A phenylalanine on a loop of the target offers a flat, oily ring for a binder to lean against. The target is a response regulator transcription factor from Sedimenticola, possibly just one domain of it, and the binder is a helical minibinder of 67 residues. Every structure and binding outcome here is a computational prediction, and none comes from an assay.

The target's sequence is MPKFLVADDHPLFREALRQVIEEYFEDVEIIEVSTLDEAVQRASEDFDLDLILLDLRMPGSEGFSGLVSIRNAAPTIPVAIVSASEDPDAIRRGLTCGAFGFITKSSPKARIAEAIETVLAGGTYVPDELENAQLTTGPRSTLDHEFQKKFALLTPAELSVLQHLTEGKPNKIIACELDIKESTVKAHISSVLRKLGVNSRTQAVLAAQKLGNVE

The binder starts as MEEIEEFIREIVDFAISKKGVNYFLVFLFLKAFIQRLGLSRKEQSRAVRFAQRLLKRYERREREERR

Predicted starting complex, target first:
């Protein structure tokens, strides 16, 4: 049974979100909070949350620091931003800070439901405002683009190891089939995670520009 | 689905064997991996939820075992 946290201090919009969720999803438990501190507390304590719908403009929140706080407290719960802003730069920054969706408050009910479904399925929801701007100036999903670039850094050997893992083969068998040591297979897996994560452009951006104030 | 969940568990088990696990980044990797598999939307949601729950269990267990 899905459980959503709605963090927004505007009662009318919270009610509108509740109506969308109840109309388009069955048996969803909805938890509502109206301050960032409450949102962070619930996110860190409630391991059954499937989604956080976060308004950046509530008590205790400045810019994207609220998103960073939630992400740090509950790194495995997807967060979709809900905002009155239609500014493409704000949307882009929210996605760069780790939001898995950006929902404008003016969106029709069906679009809000689509956004929620997309995020729950592991996708990233980008609103029409940013999508239209991308069509005039560049490729779609510009912010997912950074993670796609990281996948492009994988060598054929790293992809081969990943492919063998999807076939259910243990590291020892992979090592045998690729004619390499098991320690080399483990190093390839470690390199895949490193290229996609730790010593990457993403870490540098997050540490230098976003986390300096939160720490 | 059982094969996909088994592979997700192998990735998580490997990541957990490293010191200083960044659970957010592992989750991002798993989400991107799941999207590549050509699954239906419902199957994708199931796999994402499985990955989410598994990572959260390990994160919580790690915190409880800290000295």
């Amino acid at each position: 049974m899905p459980k959503f946290l709605v963090a927004d201090d505007h009662p009318l919009f919270r009610e509108a979100l509740r109506q969308v969720i109840e109309e388009y999803f069955e048996d969803v438990e909805i938890i509502e909070v109206s301050t960032l501190d409450e949102a962070v507390q619930r996110a860190s304590e409630d391991f059954d949350l499937d989604l956080i719908l976060l308004d950046l403009r509530m008590p205790g929140s400045e810019g994207f620091s609220g998103l960073v706080s939630i992400r740090n407290a509950a790194p495995t719960i997807p967060v979709a931003i809900v905002s009155a802003s239609e500014d493409p730069d704000a949307i882009r920054r929210g996605l760069t800070c780790g939001a898995f969706g950006f929902i404008t408050k003016s969106s029709p009910k069906a679009r809000i439901a689509e956004a929620i479904e997309t995020v729950l399925a592991g996708g990233t929801y980008v609103p029409d405002e940013l999508e239209n701007a991308q069509l005039t100036t560049g490729p779609r999903s510009t912010l997912d683009h950074e993670f796609q670039k990281k996948f492009a850094l994988l060598t054929p050997a790293e992809l081969s190891v990943l492919q063998h893992l999807t076939e259910g083969k243990p590291n020892k068998i992979i090592a045998c089939e690729l004619d390499i040591k098991e320690s080399t297979v483990k190093a390839h897996i470690s390199s895949v995670l490193r290229k996609l994560g730790v010593n990457s452009r993403t870490q540098a951006v997050l540490a230098a520009q976003k986390l300096g104030n939160v720490e | 689905m059982e094969e996909i969940e088994e592979f997700i568990r192998e990735i998580v088990d490997f990541a957990i064997s490293k010191k200083g696990v960044n659970y957010f980044l592992v989750f991002l990797f798993l989400k991107a991996f799941i999207q590549r598999l050509g699954l239906s939307r419902k199957e994708q949601s199931r796999a994402v939820r499985f990955a989410q729950r598994l990572l959260k269990r390990y994160e919580r267990r790690e915190r409880e075992e800290r000295r």

That phenylalanine is the target's F100, and the binder's second helix lies across it and the nearby P75. The binder's third helix runs past the target's E117 and A121 and the loop from F47 to D50. Each round makes one mutation in the incumbent, the best design so far, and is judged against it.

If we change E to H at position 10, should we expect the binder to improve? No, expect a decline. The binder's E10, in the first helix, has no steady contact with the target, and the histidine variant cannot be placed with confidence. No lost contact explains this, though glutamate may help by stabilizing its own helix.

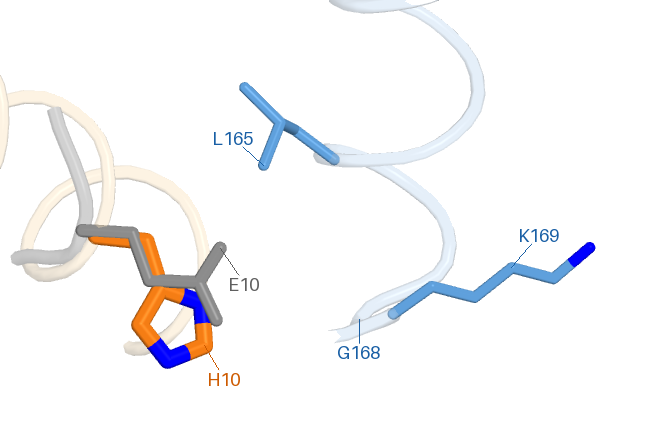
E to H at position 10, laid onto the earlier pose, with the old side chain gray, the new one orange and the target's L165, G168 and K169 blue. In every panel, a dashed line is a polar contact in that particular model; only those that persist from model to model count as bonds in the text.

What verdict describes the predicted effect of K to R at position 18? None. This lysine sits in a binder loop and has no lasting hold on the target. Arginine keeps the positive charge and rests against the target's L178, but the added touch brings no clear benefit.

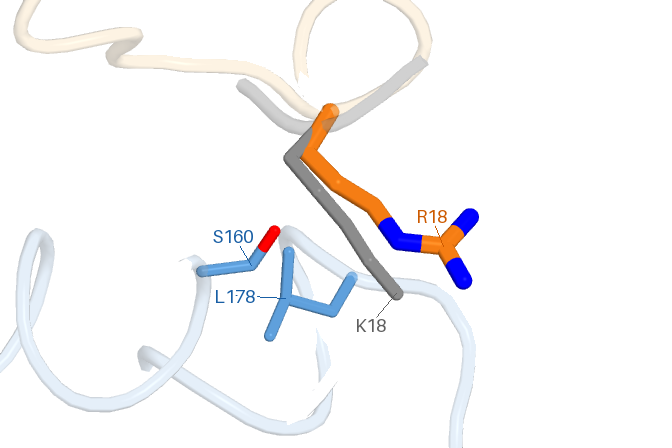
K to R at position 18 in the new pose, near the target's S160 and L178.

What does F to L at position 7 do to predicted affinity? It leaves it about where it was. Neither hydrophobic side chain, on the first helix, keeps in contact with the target. Elsewhere the binder's L25 settles against the target's Q163, to little effect.

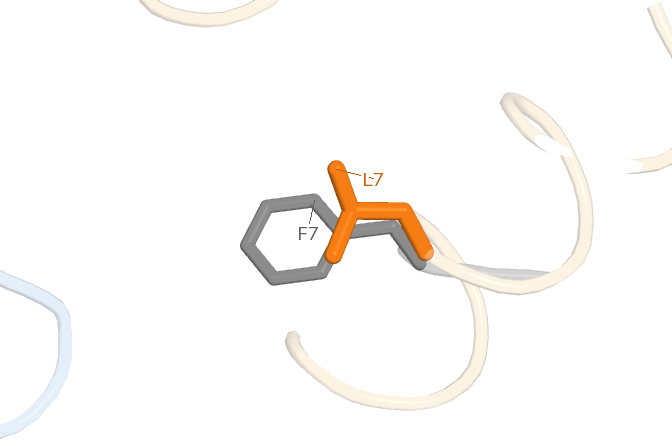
F to L at position 7 in the new pose, with no target residue close enough to draw.

Does Q to N at position 52 raise predicted binding? It doesn't; it lowers it. From the third helix, the binder's Q52 hydrogen-bonds to the backbone of the target's L49 and lies against T76. With asparagine, the binder's placement becomes uncertain. The same amide on a chain one carbon shorter may fall short of those partners.

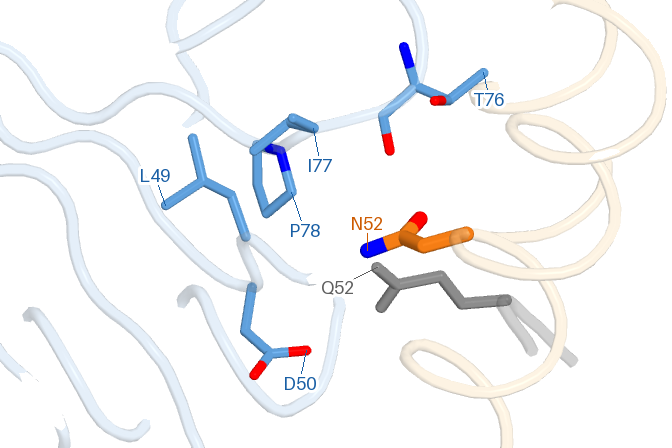
Q to N at position 52, beside the target's L49, D50 and T76.

Does E to V at position 10 strengthen the binder's modelled hold on the target? No, binding gets weaker. Again there is no steady contact to lose, and again no reliable pose emerges. Histidine and valine both remove a negative charge and suit a helix less well than glutamate, so either effect could be responsible.

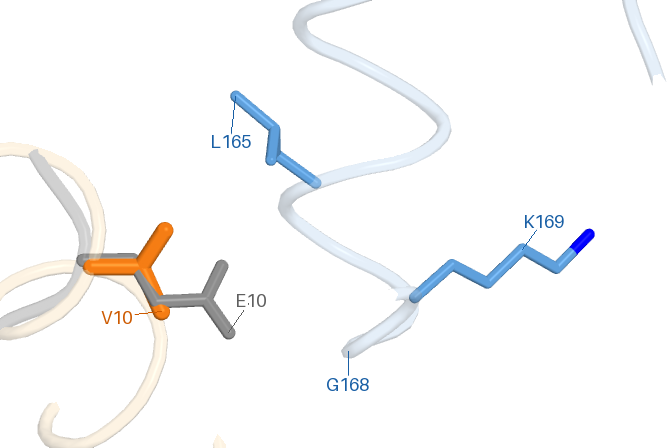
E to V at position 10, laid onto the earlier pose near the target's L165, G168 and K169.

Should we expect an improvement from R to P at position 41? No, expect a decline. The binder's R41, early in the third helix, forms a salt bridge with the target's E117 and rests on A121. The proline variant has no dependable pose. Proline cannot pair with a charge, and it may also disturb the helix.

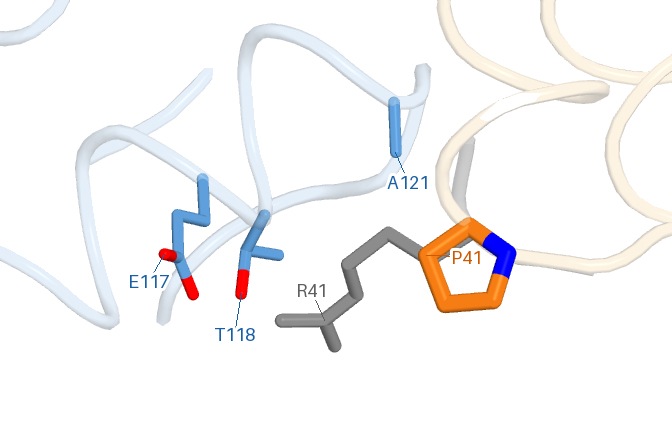
R to P at position 41, laid onto the earlier pose by the target's E117, T118 and A121.

What is the computed consequence of K to V at position 56? Decline. The binder's K56, in the third helix, lays its chain against the target's F47. Valine is hydrophobic and might seem a good partner for that ring, yet the complex is no longer modelled with confidence. Its branching right beside the backbone may fit the helix or this spot poorly.

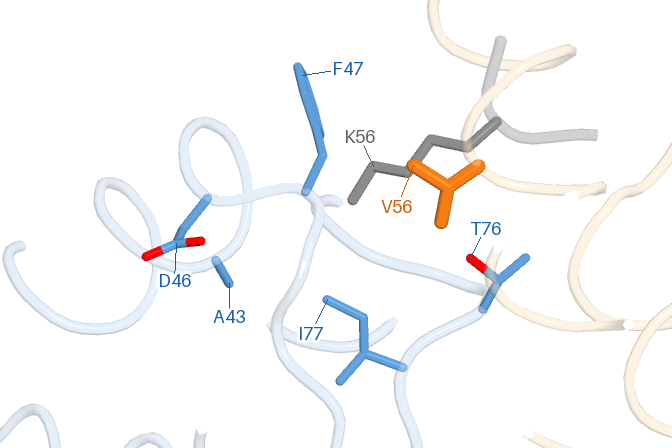
K to V at position 56, near the target's D46, F47 and T76.

What does F to Y at position 7 do to predicted affinity? It leaves it essentially alone. Where phenylalanine has no steady contact, tyrosine only grazes the target's P156. With leucine also neutral, this position appears to tolerate different bulky side chains.

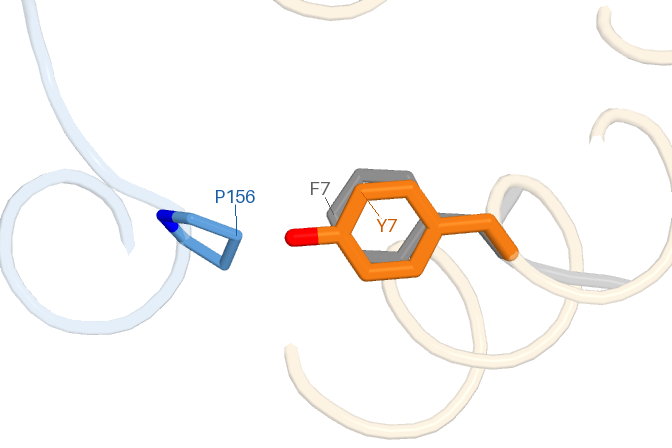
F to Y at position 7 in the new pose, with the target's P156.

Does K to Y at position 31 raise predicted binding? It doesn't; it lowers it sharply. From the second helix, the binder's K31 lies against the target's F100 and G122 and hydrogen-bonds to the G122 backbone. The tyrosine variant finds no convincing pose. A stiff, uncharged ring probably cannot imitate a flexible chain that passes over F100 and ends in a positive hydrogen-bond donor.

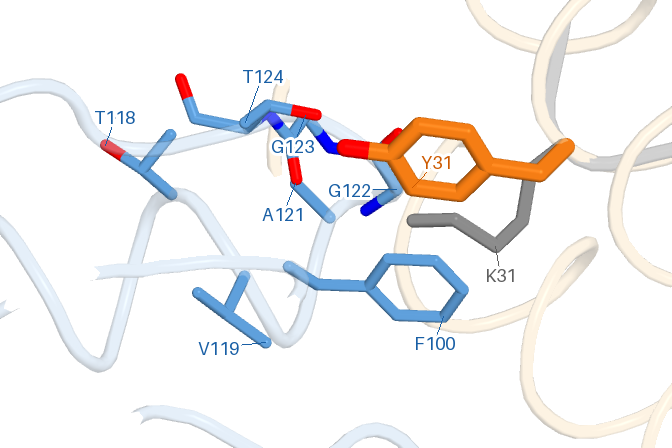
K to Y at position 31, laid onto the earlier pose among the target's F100, V119, G122 and G123.

Does Y to Q at position 23 tighten the binder's predicted grip? No, it loosens it. The binder's Y23, in the second helix, rests on the target's P75, and with glutamine the pose is in doubt. Aromatic rings stack well on proline, and a slim polar chain likely offers too little surface in exchange.

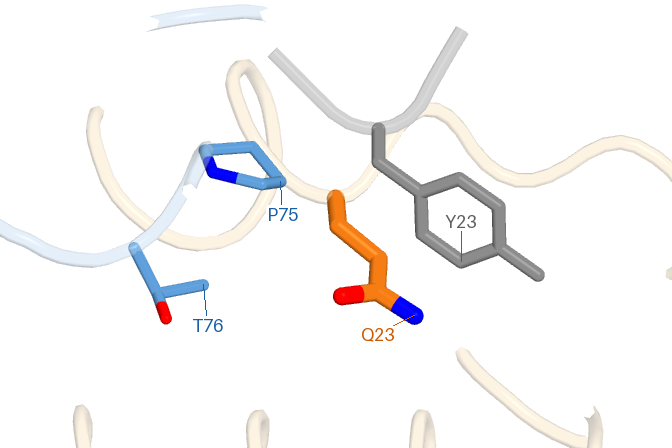
Y to Q at position 23, beside the target's P75 and T76.

If we introduce F to H at position 29, should the binder improve? No, the prediction is a decline. The binder's F29, also in the second helix, only brushes the target's F151 and L196, yet the histidine variant cannot be placed reliably. Such light contacts explain little, although a polar ring may be unwelcome in these oily surroundings.

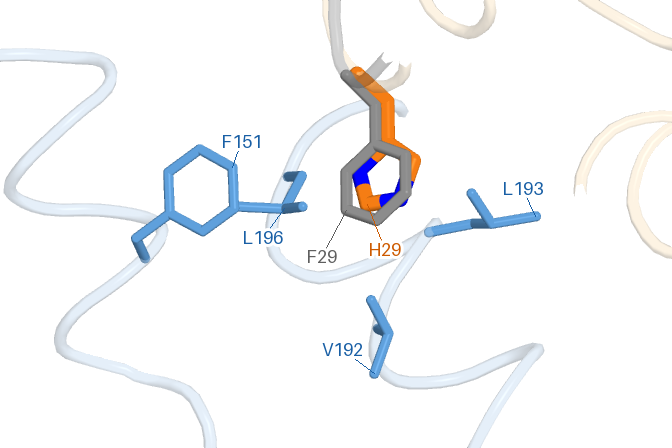
F to H at position 29, laid onto the earlier pose near the target's F151, L193 and L196.

Which word sums up the predicted effect of S to I at position 45? Improvement. Serine, in the third helix, hardly reaches the target's L120 and A121, whereas isoleucine packs against both. The larger hydrophobic side chain probably covers a nonpolar patch that serine leaves open. Along the same helix, the binder's R41, V48 and R57 gain packing on the target's E117, A121 and F47, respectively. The design with I45 becomes the incumbent.

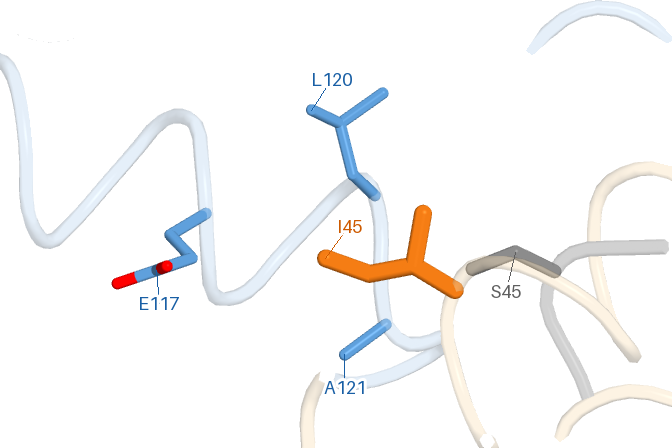
S to I at position 45, with the target's E117, L120 and A121.

What does R to L at position 53 do to computed affinity? It reduces it. The binder's R53, in the third helix, packs against the target's F47 and D48, hydrogen-bonds to their backbone and forms a salt bridge with D50. Leucine manages only a faint touch on F47. The binder's R49 also loses its hydrogen bond to the target's M1 and its packing on D50, and the binder's F14 leaves the target's A157. This acidic loop seems to need a charged donor more than a greasy partner.

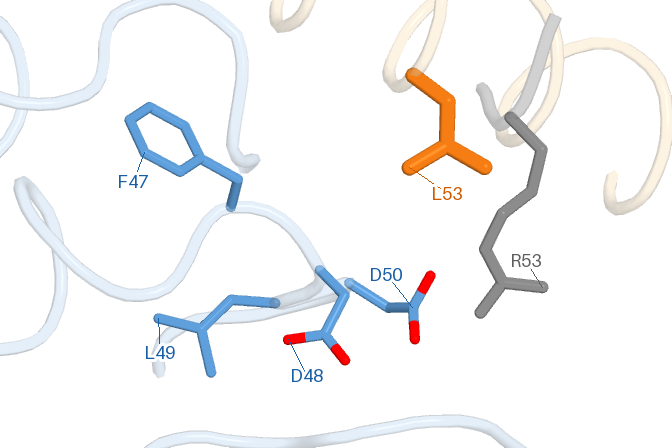
R to L at position 53, facing the target's F47, D48, L49 and D50.

Does R to S at position 41 raise predicted binding? It doesn't; it lowers it. Serine still hydrogen-bonds to the target's E117, but arginine's salt bridge and packing there are gone. A new contact between the binder's I11 and the target's P156 does not make up the difference. Taken with proline, this suggests that the long, positive side chain is what matters.

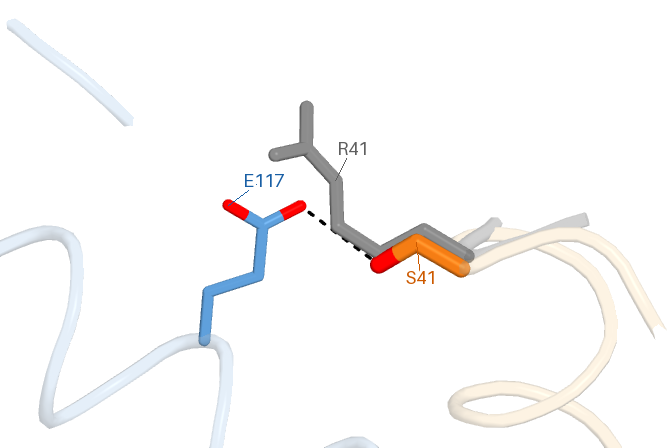
R to S at position 41, with the target's E117.

Does K to R at position 31 strengthen the modelled hold? Yes, and by a large margin. In the incumbent, the binder's K31 hydrogen-bonds to the target's G122 backbone and to T124. Arginine keeps the packing on F100 and G122 but bonds instead to the backbone of V119 and G123. Unlike tyrosine, it retains the flexible chain and the charge, and its broad tip probably bridges backbone oxygens better than lysine's single amine. R31 joins I45 in the incumbent.

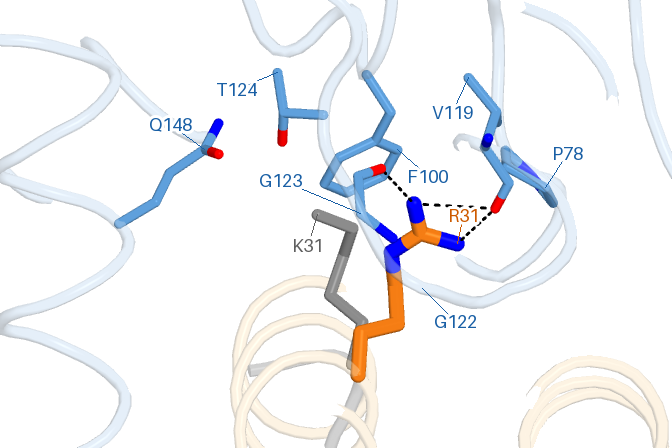
K to R at position 31, among the target's F100, V119, G122, G123 and T124.

Should we expect K to A at position 56 to improve the binder? Yes, improvement is expected. Lysine by now both packs on the target's F47 and hydrogen-bonds to its backbone, and alanine keeps only the packing, so the contacts do not explain the gain. Alanine favors helices and takes little room, which could account for its faring better than valine, though valine was tried in an earlier design. A56 is carried forward with I45 and R31.

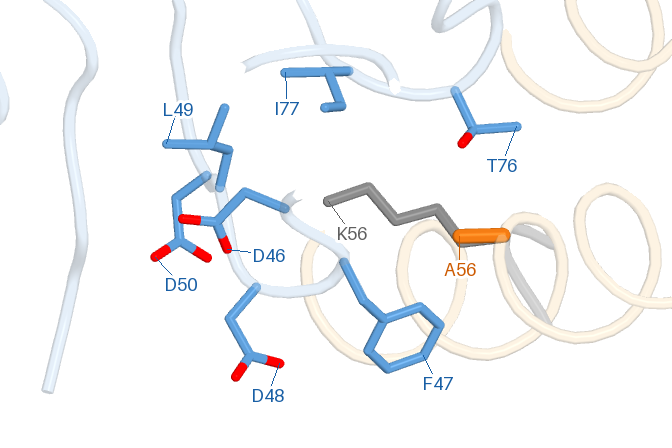
K to A at position 56, near the target's F47, D48 and T76.

What is predicted for F to V at position 24? Decline, and a steep one. From the second helix, the binder's F24 packs among the target's R71, P75, G98, F100, L211 and G212. Valine reaches only P75, and the binder's F27 loses its contact with the target's F100 as well. The ring appears to fill a pocket and seat the helix, a job for which valine is too small.

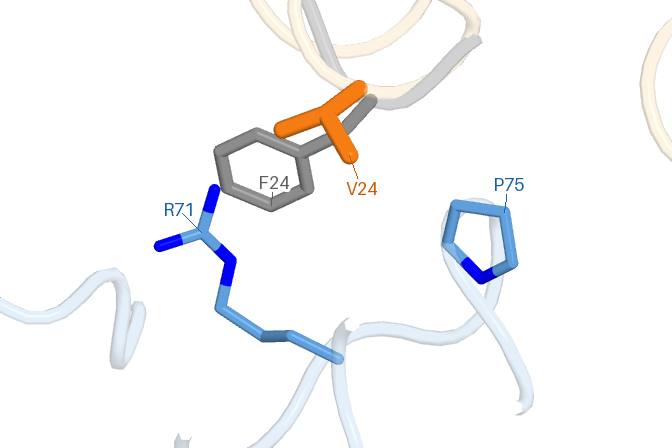
F to V at position 24 in the new pose, with the target's R71 and P75.

The best design overall carries S to I at position 45, K to R at position 31 and K to A at position 56. It is predicted to bind far better than the starting design, with a confidently modelled interface.

Its sequence is MEEIEEFIREIVDFAISKKGVNYFLVFLFLRAFIQRLGLSRKEQIRAVRFAQRLLARYERREREERR

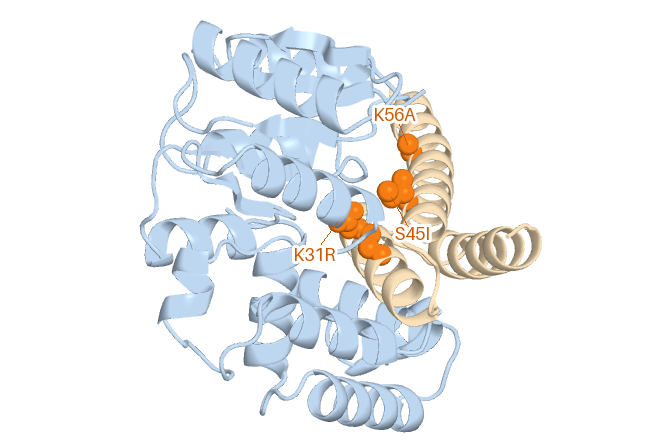
The whole final complex, with the target pale blue, the binder pale orange and the side chains that differ from the start as orange spheres.

Against this target, the predictions favor a hydrophobic second helix over the target's P75 and F100. That means a large ring at binder position 24, an aromatic at 23 and phenylalanine kept at 29, with the binder's L25, F27 and L28 packing alongside. They also favor arginine at binder position 31, reaching past F100 to the backbone of the target's V119 and G123.

On the third helix, they favor a sizeable hydrophobic side chain at 45 for the target's L120 and A121, glutamine at 52 beside the target's T76, and small alanine at 56 against the target's F47. Arginines at binder positions 41 and 53 suit the target's acidic E117 and its D48 and D50, respectively.

The predictions count against shrinking the ring at 24, making 23 or 29 more polar, shortening 52, removing the positive charge at 31, 41 or 53, and placing valine at 56. Binder positions 7 and 18 tolerate the mutations tried, but glutamate at 10 is best kept even though it makes no steady contact with the target.